The target is an HPr family phosphocarrier protein from Atopobium.

Target sequence: MVSQTVTLSNSHGLHIGPATTFANGLSQFPCTVEVIAQGKRIDAKSALGLMGVGITKGMEIEIICTGDREDEALAHALHLIESFN

Starting nanobody, numbered sequentially along its chain: QVQLVESGGGLVQAGGSLRLSCAASGFTFSIYAFGWYRQAPGKQRELVAAINSGDIADYADFVKGRFTISRGNAKNTVYLQMNSLSVEDTAVYYCATLVLDPRTGYYRTYWGQGTQVTVSS

Backbone model:
């Protein structure tokens, strides 16, 4: 299991476009990928889930990857978050 | 038990309209977000529209201006109004929600069975 906390800095948070890009990008990995935001633990491979938690600019989120290729999945997730800024 | 049942799919000519419905049961409807996904043959399932518990809607760029998601809390039903349909909108449309399982603290995704939308030219 690997994890990292990151602050979302894009002006609109995870609206449907970024949420879909994030979820689809992480769906290629066999490991479990979860996001903790506002105390809610959510499947990061679900665009609807990412939108439903209400992630906004400046919010700190934790990304947790567990299983096969977990290190690659975490690195990819961080790359996607950077790309939304 | 959480259940989502879609209806309103069918065959429609390009330029036409359809309204999809998603009847929800087995959970507190009003506090959860809902989404409409679609899956065309050979493609990944993709989120088309979402609506949160506060009735704030968002849309994928490829449907913006043509589709409208809404919810009727009194009927425990989510809707997708689809206008100006084209052949590229042909897919199975799925209703989805995330519901908290209080025993585990996990949000689980629940899906309907899907309703086929076919747009002919």
């Amino acid at each position: 299991m690997v994890s990292q906390t990151v602050t979302l800095s894009n002006s609109h948070g995870l609206h449907i476009g970024p949420a879909t890009t994030f979820a689809n990008g992480l769906s290629q990995f066999p490991c479990t990928v979860e996001v903790i935001a506002q105390g809610k633990r959510i499947d990061a491979k679900s665009a609807l889930g990412l939108m439903g938690v209400g992630i906004t600019k400046g919010m700190e989120i934790e990304i947790i990857c567990t299983g096969d290729r977990e290190d690659e999945a975490l690195a990819h997730a961080l790359h996607l978050i950077e790309s939304f800024n | 038990q959480v259940q989502l049942v879609e209806s309103g799919g069918g065959l429609v000519q390009a330029g036409g309209s359809l309204r999809l419905s998603c009847a929800a049961s087995g959970f507190t409807f009003s506090i959860y977000a809902f989404g409409w996904y679609r899956q065309a043959p050979g493609k990944q399932r993709e989120l088309v529209a979402a609506i949160n518990s506060g009735d704030i809607a968002d849309y994928a760029d490829f449907v913006k201006g043509r589709f409208t998601i809404s919810r009727g809390n009194a009927k425990n039903t989510v809707y997708l109004q689809m206008n100006s349909l084209s052949v590229e909108d042909t897919a199975v449309y799925y209703c989805a929600t995330l519901v908290l399982d209080p025993r585990t603290g996990y949000y689980r995704t629940y899906w309907g069975q899907g309703t086929q939308v076919t747009v002919s030219s």

All structures here, and all verdicts on whether a mutation helps or harms binding, are computed rather than measured.

## Variant 1: Gly35 and Tyr107

With p.Gly35Leu and p.Tyr107Asp, the nanobody is expected to be a much weaker binder. Its Gly35, in CDR1, originally grazes target Leu48, while Tyr107 in CDR3 rests against target Lys40. The variant has no reliable bound model, so crowding by leucine and loss of the aromatic ring are only possible explanations. The starting sequence remains the working design.

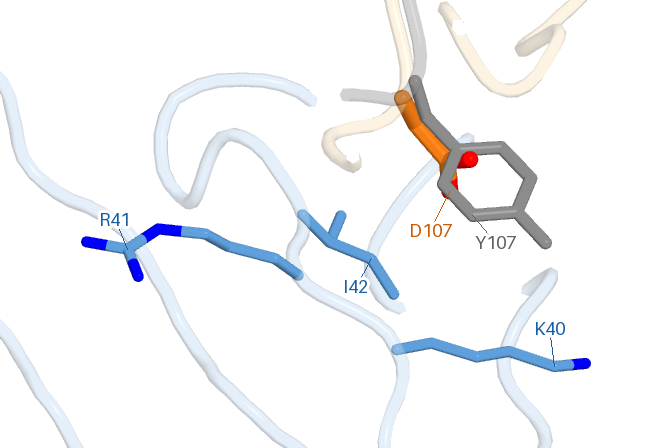
The p.Tyr107Asp mutation is overlaid on the earlier pose near target Lys40, Arg41 and Ile42, with the old side chain gray, the new one orange and target residues blue. Here and below, any dashes link polar atoms that lie close in one sampled model; only those that persist from model to model count as bonds in the text.

## Variant 2: Gly35, Ala50 and Thr97

Combining p.Gly35Met, p.Ala50Met and p.Thr97Phe decreases predicted affinity. In the working design, Gly35 and Thr97 skim target Leu48, and Ala50 in CDR2 meets target Met51. Larger hydrophobic groups suit this helical patch chemically, but there may be no room for them. The variant cannot be placed with confidence.

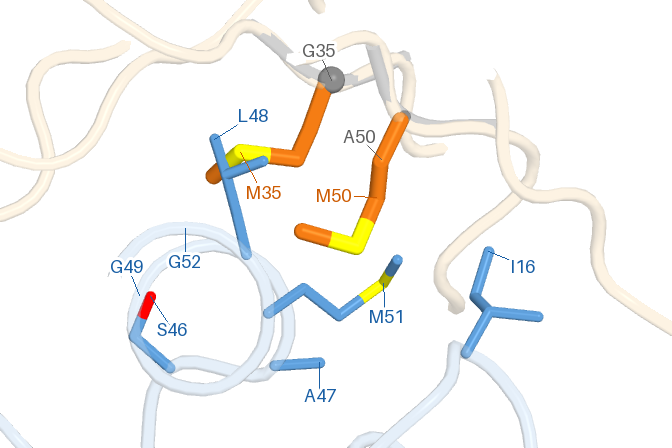
The p.Ala50Met and p.Gly35Met mutations are overlaid on the earlier pose near target Ile16, Leu48 and Met51.

## Variant 3: Gly35, Asp58 and Tyr59

The set p.Gly35Gln, p.Asp58Arg and p.Tyr59Arg is predicted to be strongly deleterious. Binder Asp58 normally hydrogen-bonds to the backbone of target Ile16 and lies against Ile16 and Met51, while binder Tyr59 only brushes Ile16. No dependable complex emerges, but an arginine side chain cannot replace aspartate as a hydrogen-bond acceptor, and glutamine may crowd target Leu48.

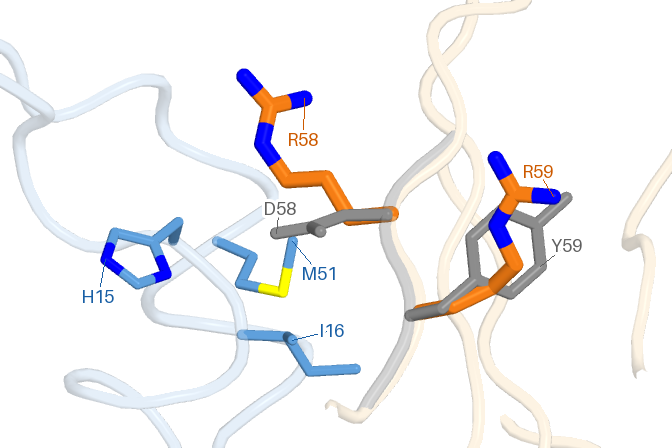
The p.Asp58Arg and p.Tyr59Arg mutations are superimposed on the earlier pose beside target His15, Ile16 and Met51.

## Variant 4: Ala50 and Asp58

Predicted affinity decreases sharply with p.Ala50Lys and p.Asp58Tyr. Both original residues touch target Met51. The new binding geometry is uncertain, though lysine would bring a charge to a nonpolar surface, and tyrosine is probably too bulky to reproduce the bond to target Ile16.

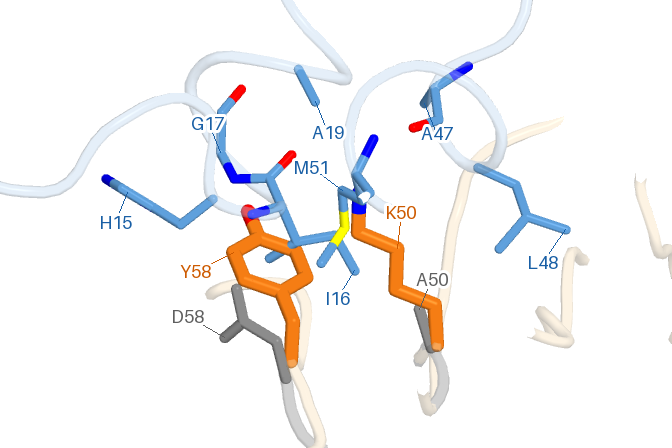
The p.Asp58Tyr and p.Ala50Lys mutations are laid over the earlier pose near target His15, Ile16 and Met51.

## Variant 5: Asp58 and Leu98

Pairing p.Asp58Thr with p.Leu98Glu is expected to give a far weaker binder. Leu98 in CDR3 covers target Leu48 and Gly49, where a carboxylate would likely be costly to bury. Threonine may also fall short of the target's Ile16 backbone. There is no trustworthy pose to check either idea against.

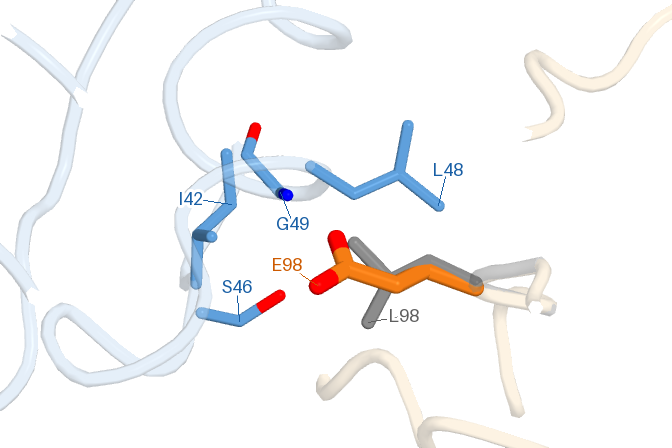
The p.Leu98Glu mutation is overlaid on the earlier pose beside target Leu48 and Gly49.

## Variant 6: Ile31, Ala33 and Phe34

The CDR1 mutations p.Ile31Ala, p.Ala33Met and p.Phe34His are together predicted to be beneficial. Where Ala33 hardly reached target Leu48 and Gly52, Met33 settles against both and against Met51. Binder Tyr107 also gains a backbone-to-backbone hydrogen bond with target Arg41.

Position 31 makes no lasting contact before or after, and position 34 still just grazes Leu48. A flexible methionine filling space over the hydrophobic patch is thus the likeliest explanation, although it is not tested alone. All three mutations enter the working design.

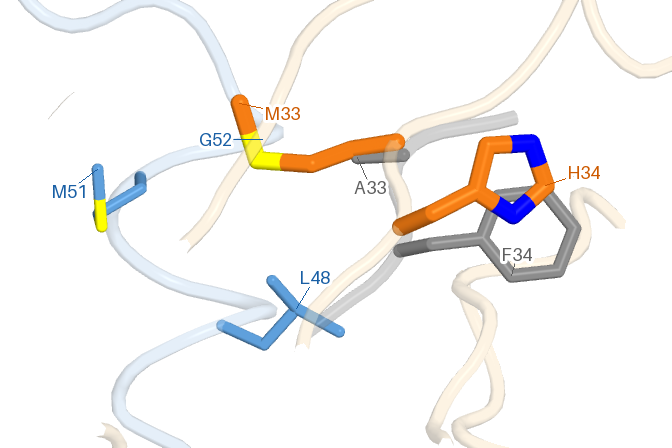
The p.Ala33Met and p.Phe34His mutations are shown with target Leu48, Met51 and Gly52.

## Variant 7: Ser53, Val99 and Leu100

Adding p.Ser53Pro, p.Val99Ile and p.Leu100Phe increases predicted affinity. Unlike the leucine, Phe100 reaches target Lys40, whose long hydrocarbon stem can support an aromatic ring. Binder positions 53 and 99 still have no consistent target contact.

Nearby, Tyr107 gains contact with target Val53 and a hydrogen bond to the Gly52 backbone, while binder Thr109 loses its bond to target Ser46. The benefit may come from a better fit of CDR3 as a whole. This becomes the working design.

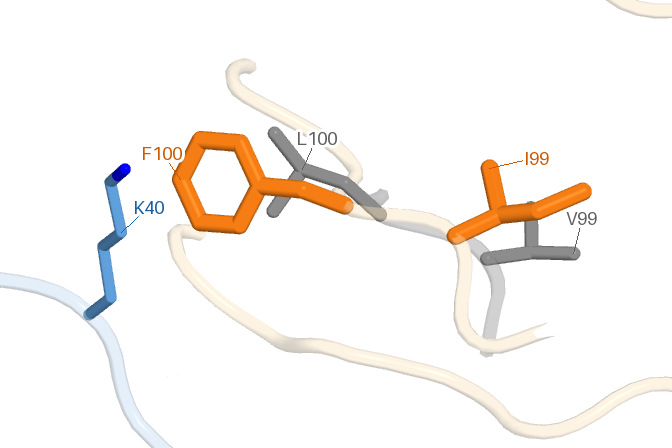
The p.Leu100Phe and p.Val99Ile mutations are shown with target Lys40.

## Variant 8: His34 and Tyr107

A variant carrying p.His34Phe and p.Tyr107Asp is expected to be a weaker binder. Position 34 stays marginal either way. Tyr107, however, lay across target Lys40, Ile42 and Val53 and bonded to the backbones of Arg41 and Gly52, and aspartate keeps none of this. Binder Phe100 also leaves Lys40. A negative charge near that lysine appears a poor substitute for a broad ring.

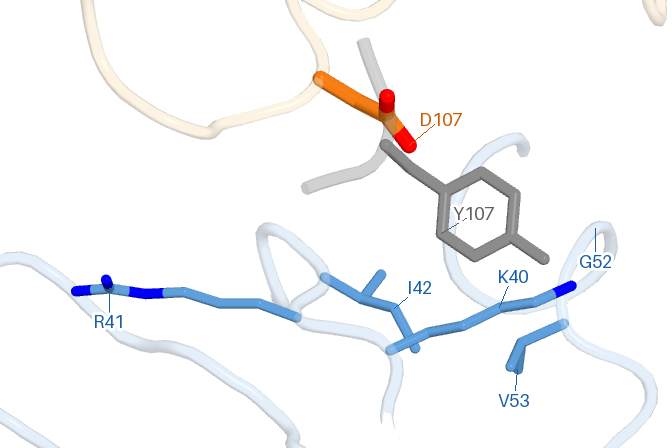
The p.Tyr107Asp mutation is shown with target Lys40, Arg41, Ile42, Gly52 and Val53.

## Variant 9: Met33 and Phe100

The reversions p.Met33Ala and p.Phe100Leu are predicted to be deleterious. Alanine gives up the close fit on target Leu48, Met51 and Gly52, and leucine loses Lys40. The backbone bond between binder Gly105 and target Arg41 also disappears, as do the contacts of Tyr107 with target Gly52 and Val53. Recovering the bond from Thr109 to target Ser46 apparently does not compensate.

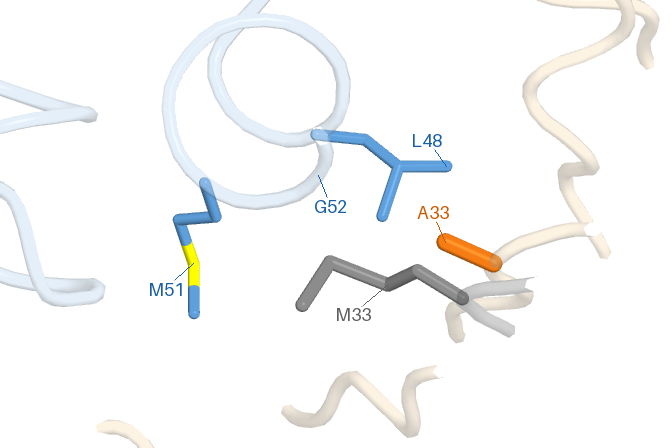
The p.Met33Ala mutation appears beside target Leu48, Met51 and Gly52.

## Variant 10: Leu98 and Gly105

With p.Leu98Asp and p.Gly105Asp, predicted affinity decreases. Leu98 spanned target Leu48, Gly49 and Gly52, whereas aspartate retains only Leu48. Position 105 loses its backbone bond to target Arg41, although binder Thr104 picks up a bond to that residue. Phe100 and Tyr107 also lose contacts, suggesting that the new charges unsettle the binder's loop.

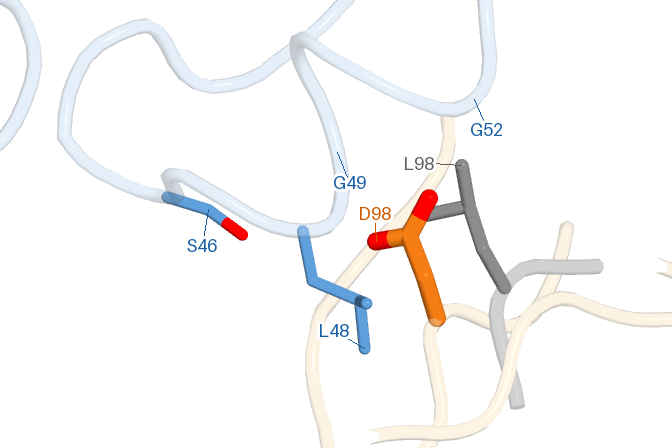
The p.Leu98Asp mutation appears with target Ser46, Leu48, Gly49 and Gly52.

## Variant 11: Gly35, Phe100 and Gly105

Together, p.Gly35Asp, p.Phe100Asp and p.Gly105Gln are predicted to be highly deleterious. The original residues respectively skim target Leu48, lean on Lys40 and bond to the Arg41 backbone. No convincing bound arrangement is found. Charge beside Leu48, the missing ring and lost glycine flexibility could all contribute.

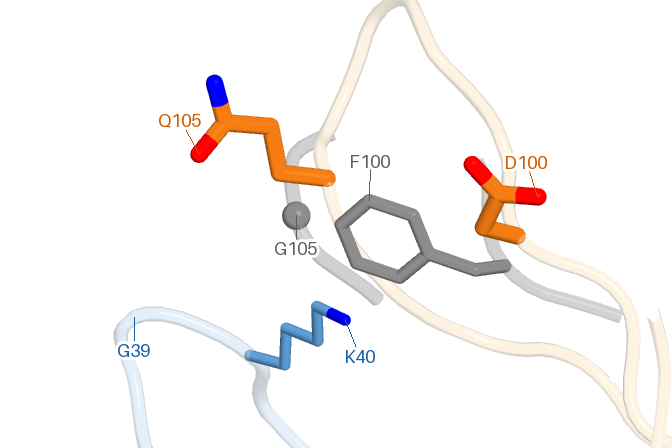
The p.Gly105Gln and p.Phe100Asp mutations are overlaid on the earlier pose near target Gly39 and Lys40.

## Variant 12: Asp101 and Thr109

Introducing p.Asp101Asn and p.Thr109Val is expected to make a stronger binder. Position 101 has no persistent target contact in either form. Val109 lightly touches target Ser46, as threonine did, and now Leu48 too, while binder Tyr107 loses its bond to target Gly52. These contacts do not explain the gain, though valine may suit the edge of the hydrophobic patch. Both mutations join the working design.

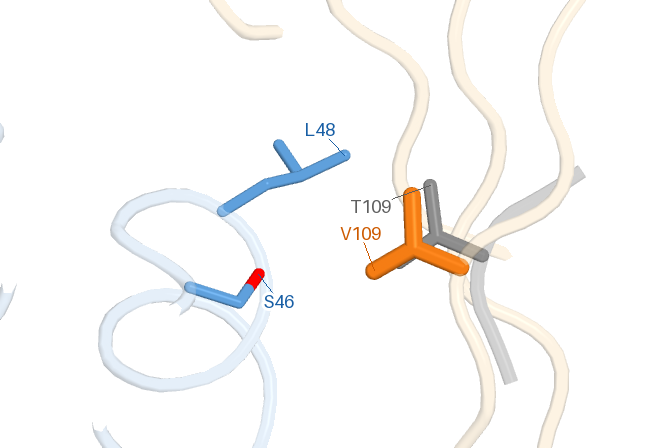
The p.Thr109Val mutation is shown near target Ser46 and Leu48.

## Variant 13: Asp58, Tyr106 and Tyr107

The combination p.Asp58Met, p.Tyr106Glu and p.Tyr107Trp greatly decreases predicted affinity. Asp58 by now hydrogen-bonds to target His15 as well as the Ile16 backbone, and methionine loses both bonds and the Met51 contact. Tyr106 rested on target Arg41, but glutamate sits near target Glu34, where like charges probably repel.

Trp107 preserves the tyrosine's contacts, pointing suspicion toward the other mutations. Binder Leu47, Ala50 and Phe100 also lose contacts.

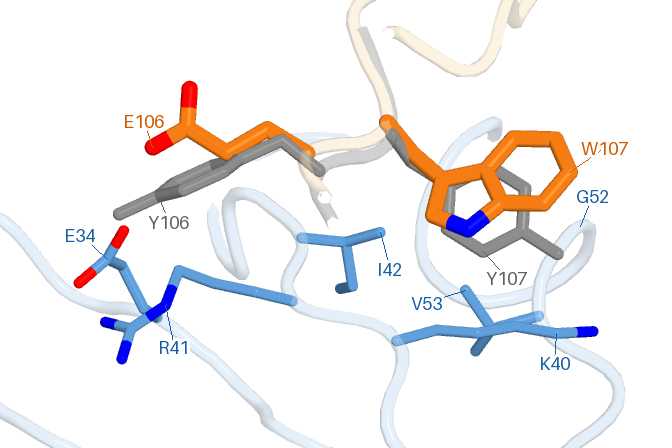
The p.Tyr107Trp and p.Tyr106Glu mutations are shown with target Glu34, Lys40, Arg41, Ile42 and Val53.

## Variant 14: Ala31, Met33 and Phe100

Restoring starting residues through p.Ala31Ile, p.Met33Ala and p.Phe100Leu is predicted to be deleterious. Position 31 still makes no stable contact. Ala33 only skims target Leu48 and Gly52 and misses Met51, while Leu100 lets go of Lys40. As in variant 9, the smaller side chains seem to cover too little of the target.

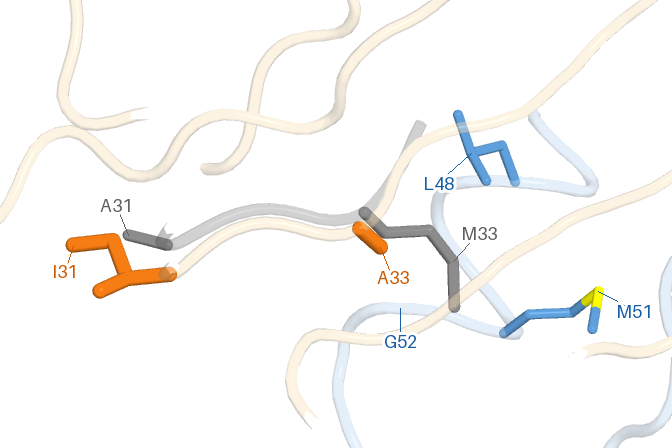
The p.Met33Ala and p.Ala31Ile mutations appear with target Leu48, Met51 and Gly52.

## Variant 15: Tyr106 and Tyr107

The pair p.Tyr106Leu and p.Tyr107Trp is expected to yield a weaker binder. Leucine maintains the contact with target Arg41. Trp107 keeps target Lys40 and Ile42 but this time loses Val53 and the Arg41 backbone bond, and binder Phe100 slips off Lys40. Comparison with variant 13 suggests that tryptophan's fit depends on the accompanying mutations.

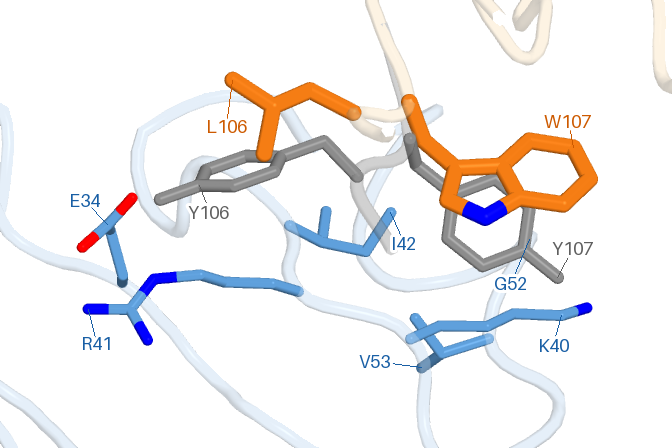
The p.Tyr107Trp and p.Tyr106Leu mutations appear with target Lys40, Arg41, Ile42 and Val53.

## Variant 16: Asp58, Leu98 and Tyr106

After p.Asp58Asn, p.Leu98Ile and p.Tyr106Arg, predicted affinity decreases. Asn58 stays against target Ile16 and Met51 but lacks aspartate's hydrogen bonds. Ile98, branching closer to the backbone than leucine, keeps target Gly49 and loses Leu48 and Gly52. Arg106 forms a salt bridge with target Glu34 but also lies against the positive Arg41, which may offset that attraction.

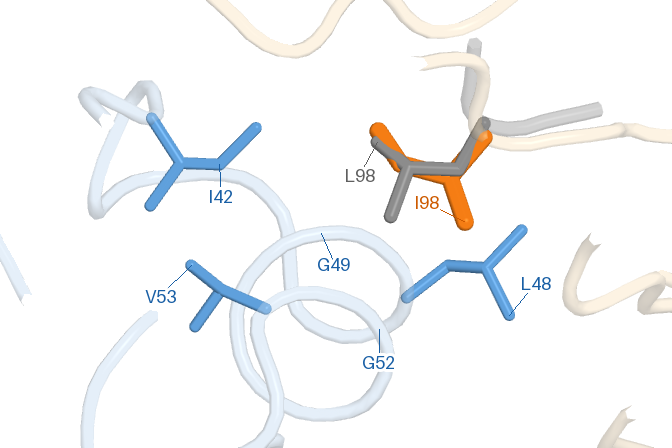
The p.Leu98Ile mutation is shown beside target Leu48, Gly49 and Gly52.

## Variant 17: Ala31, Met33 and Tyr106

The mutations p.Ala31Thr, p.Met33Ala and p.Tyr106Phe are jointly predicted to be deleterious. Thr31 makes no sustained contact, and Phe106 rests on target Arg41 as tyrosine did. The clearest loss is at Ala33, which gives up target Leu48 and Met51 and scarcely reaches Gly52, making the missing methionine the likeliest cause.

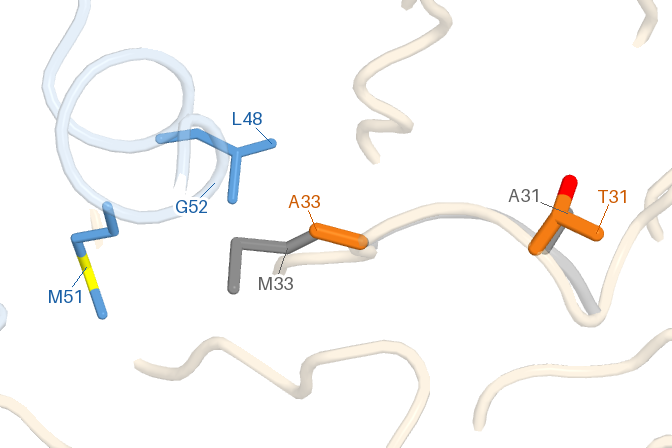
The p.Met33Ala and p.Ala31Thr mutations are shown with target Leu48, Met51 and Gly52.

## The resulting design

The best design overall is variant 12, which is expected to be a much stronger binder than the starting nanobody. It carries p.Ile31Ala, p.Ala33Met, p.Phe34His, p.Ser53Pro, p.Val99Ile, p.Leu100Phe, p.Asp101Asn and p.Thr109Val, and its interface is modelled with confidence.

Final sequence: QVQLVESGGGLVQAGGSLRLSCAASGFTFSAYMHGWYRQAPGKQRELVAAINPGDIADYADFVKGRFTISRGNAKNTVYLQMNSLSVEDTAVYYCATLIFNPRTGYYRVYWGQGTQVTVSS

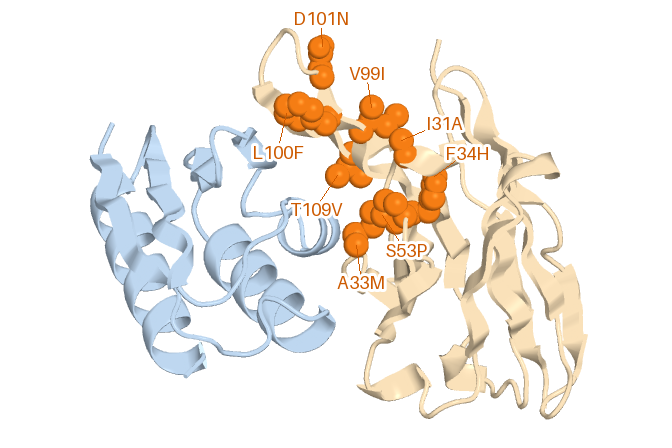
The final complex shows the target in pale blue and the binder in pale orange, with side chains that differ from the start as orange spheres.

## What this target wants

Because every variant combines mutations, preferences at single positions are inferences. Over the target's helical patch of Leu48, Gly49, Met51 and Gly52, the predictions favor well-fitted hydrophobic side chains: a long methionine at binder position 33, leucine at 98 and a small alanine at 50, with glycine kept at 35. Framework Tyr37 and Leu47, never varied, also rest on target Leu48. Alongside, binder Asp58 is favored, probably for its hydrogen bonds to target His15 and Ile16.

Along the target strand from Lys40 to Ile42, the predictions favor aromatic rings and backbone pairing. Binder Phe100 covers Lys40, Tyr106 covers Arg41, and Tyr107 bridges the strand and target Val53, while binder Gly105 and Tyr107 bond to the Arg41 backbone.

The changes to avoid are those that accompany lower predicted affinity: added bulk at binder positions 35 or 50, shrinking Met33 or Phe100, replacing Asp58, Leu98 or Tyr107, and putting acidic residues on the contacting face of CDR3, however inviting the target's lysine and arginine look.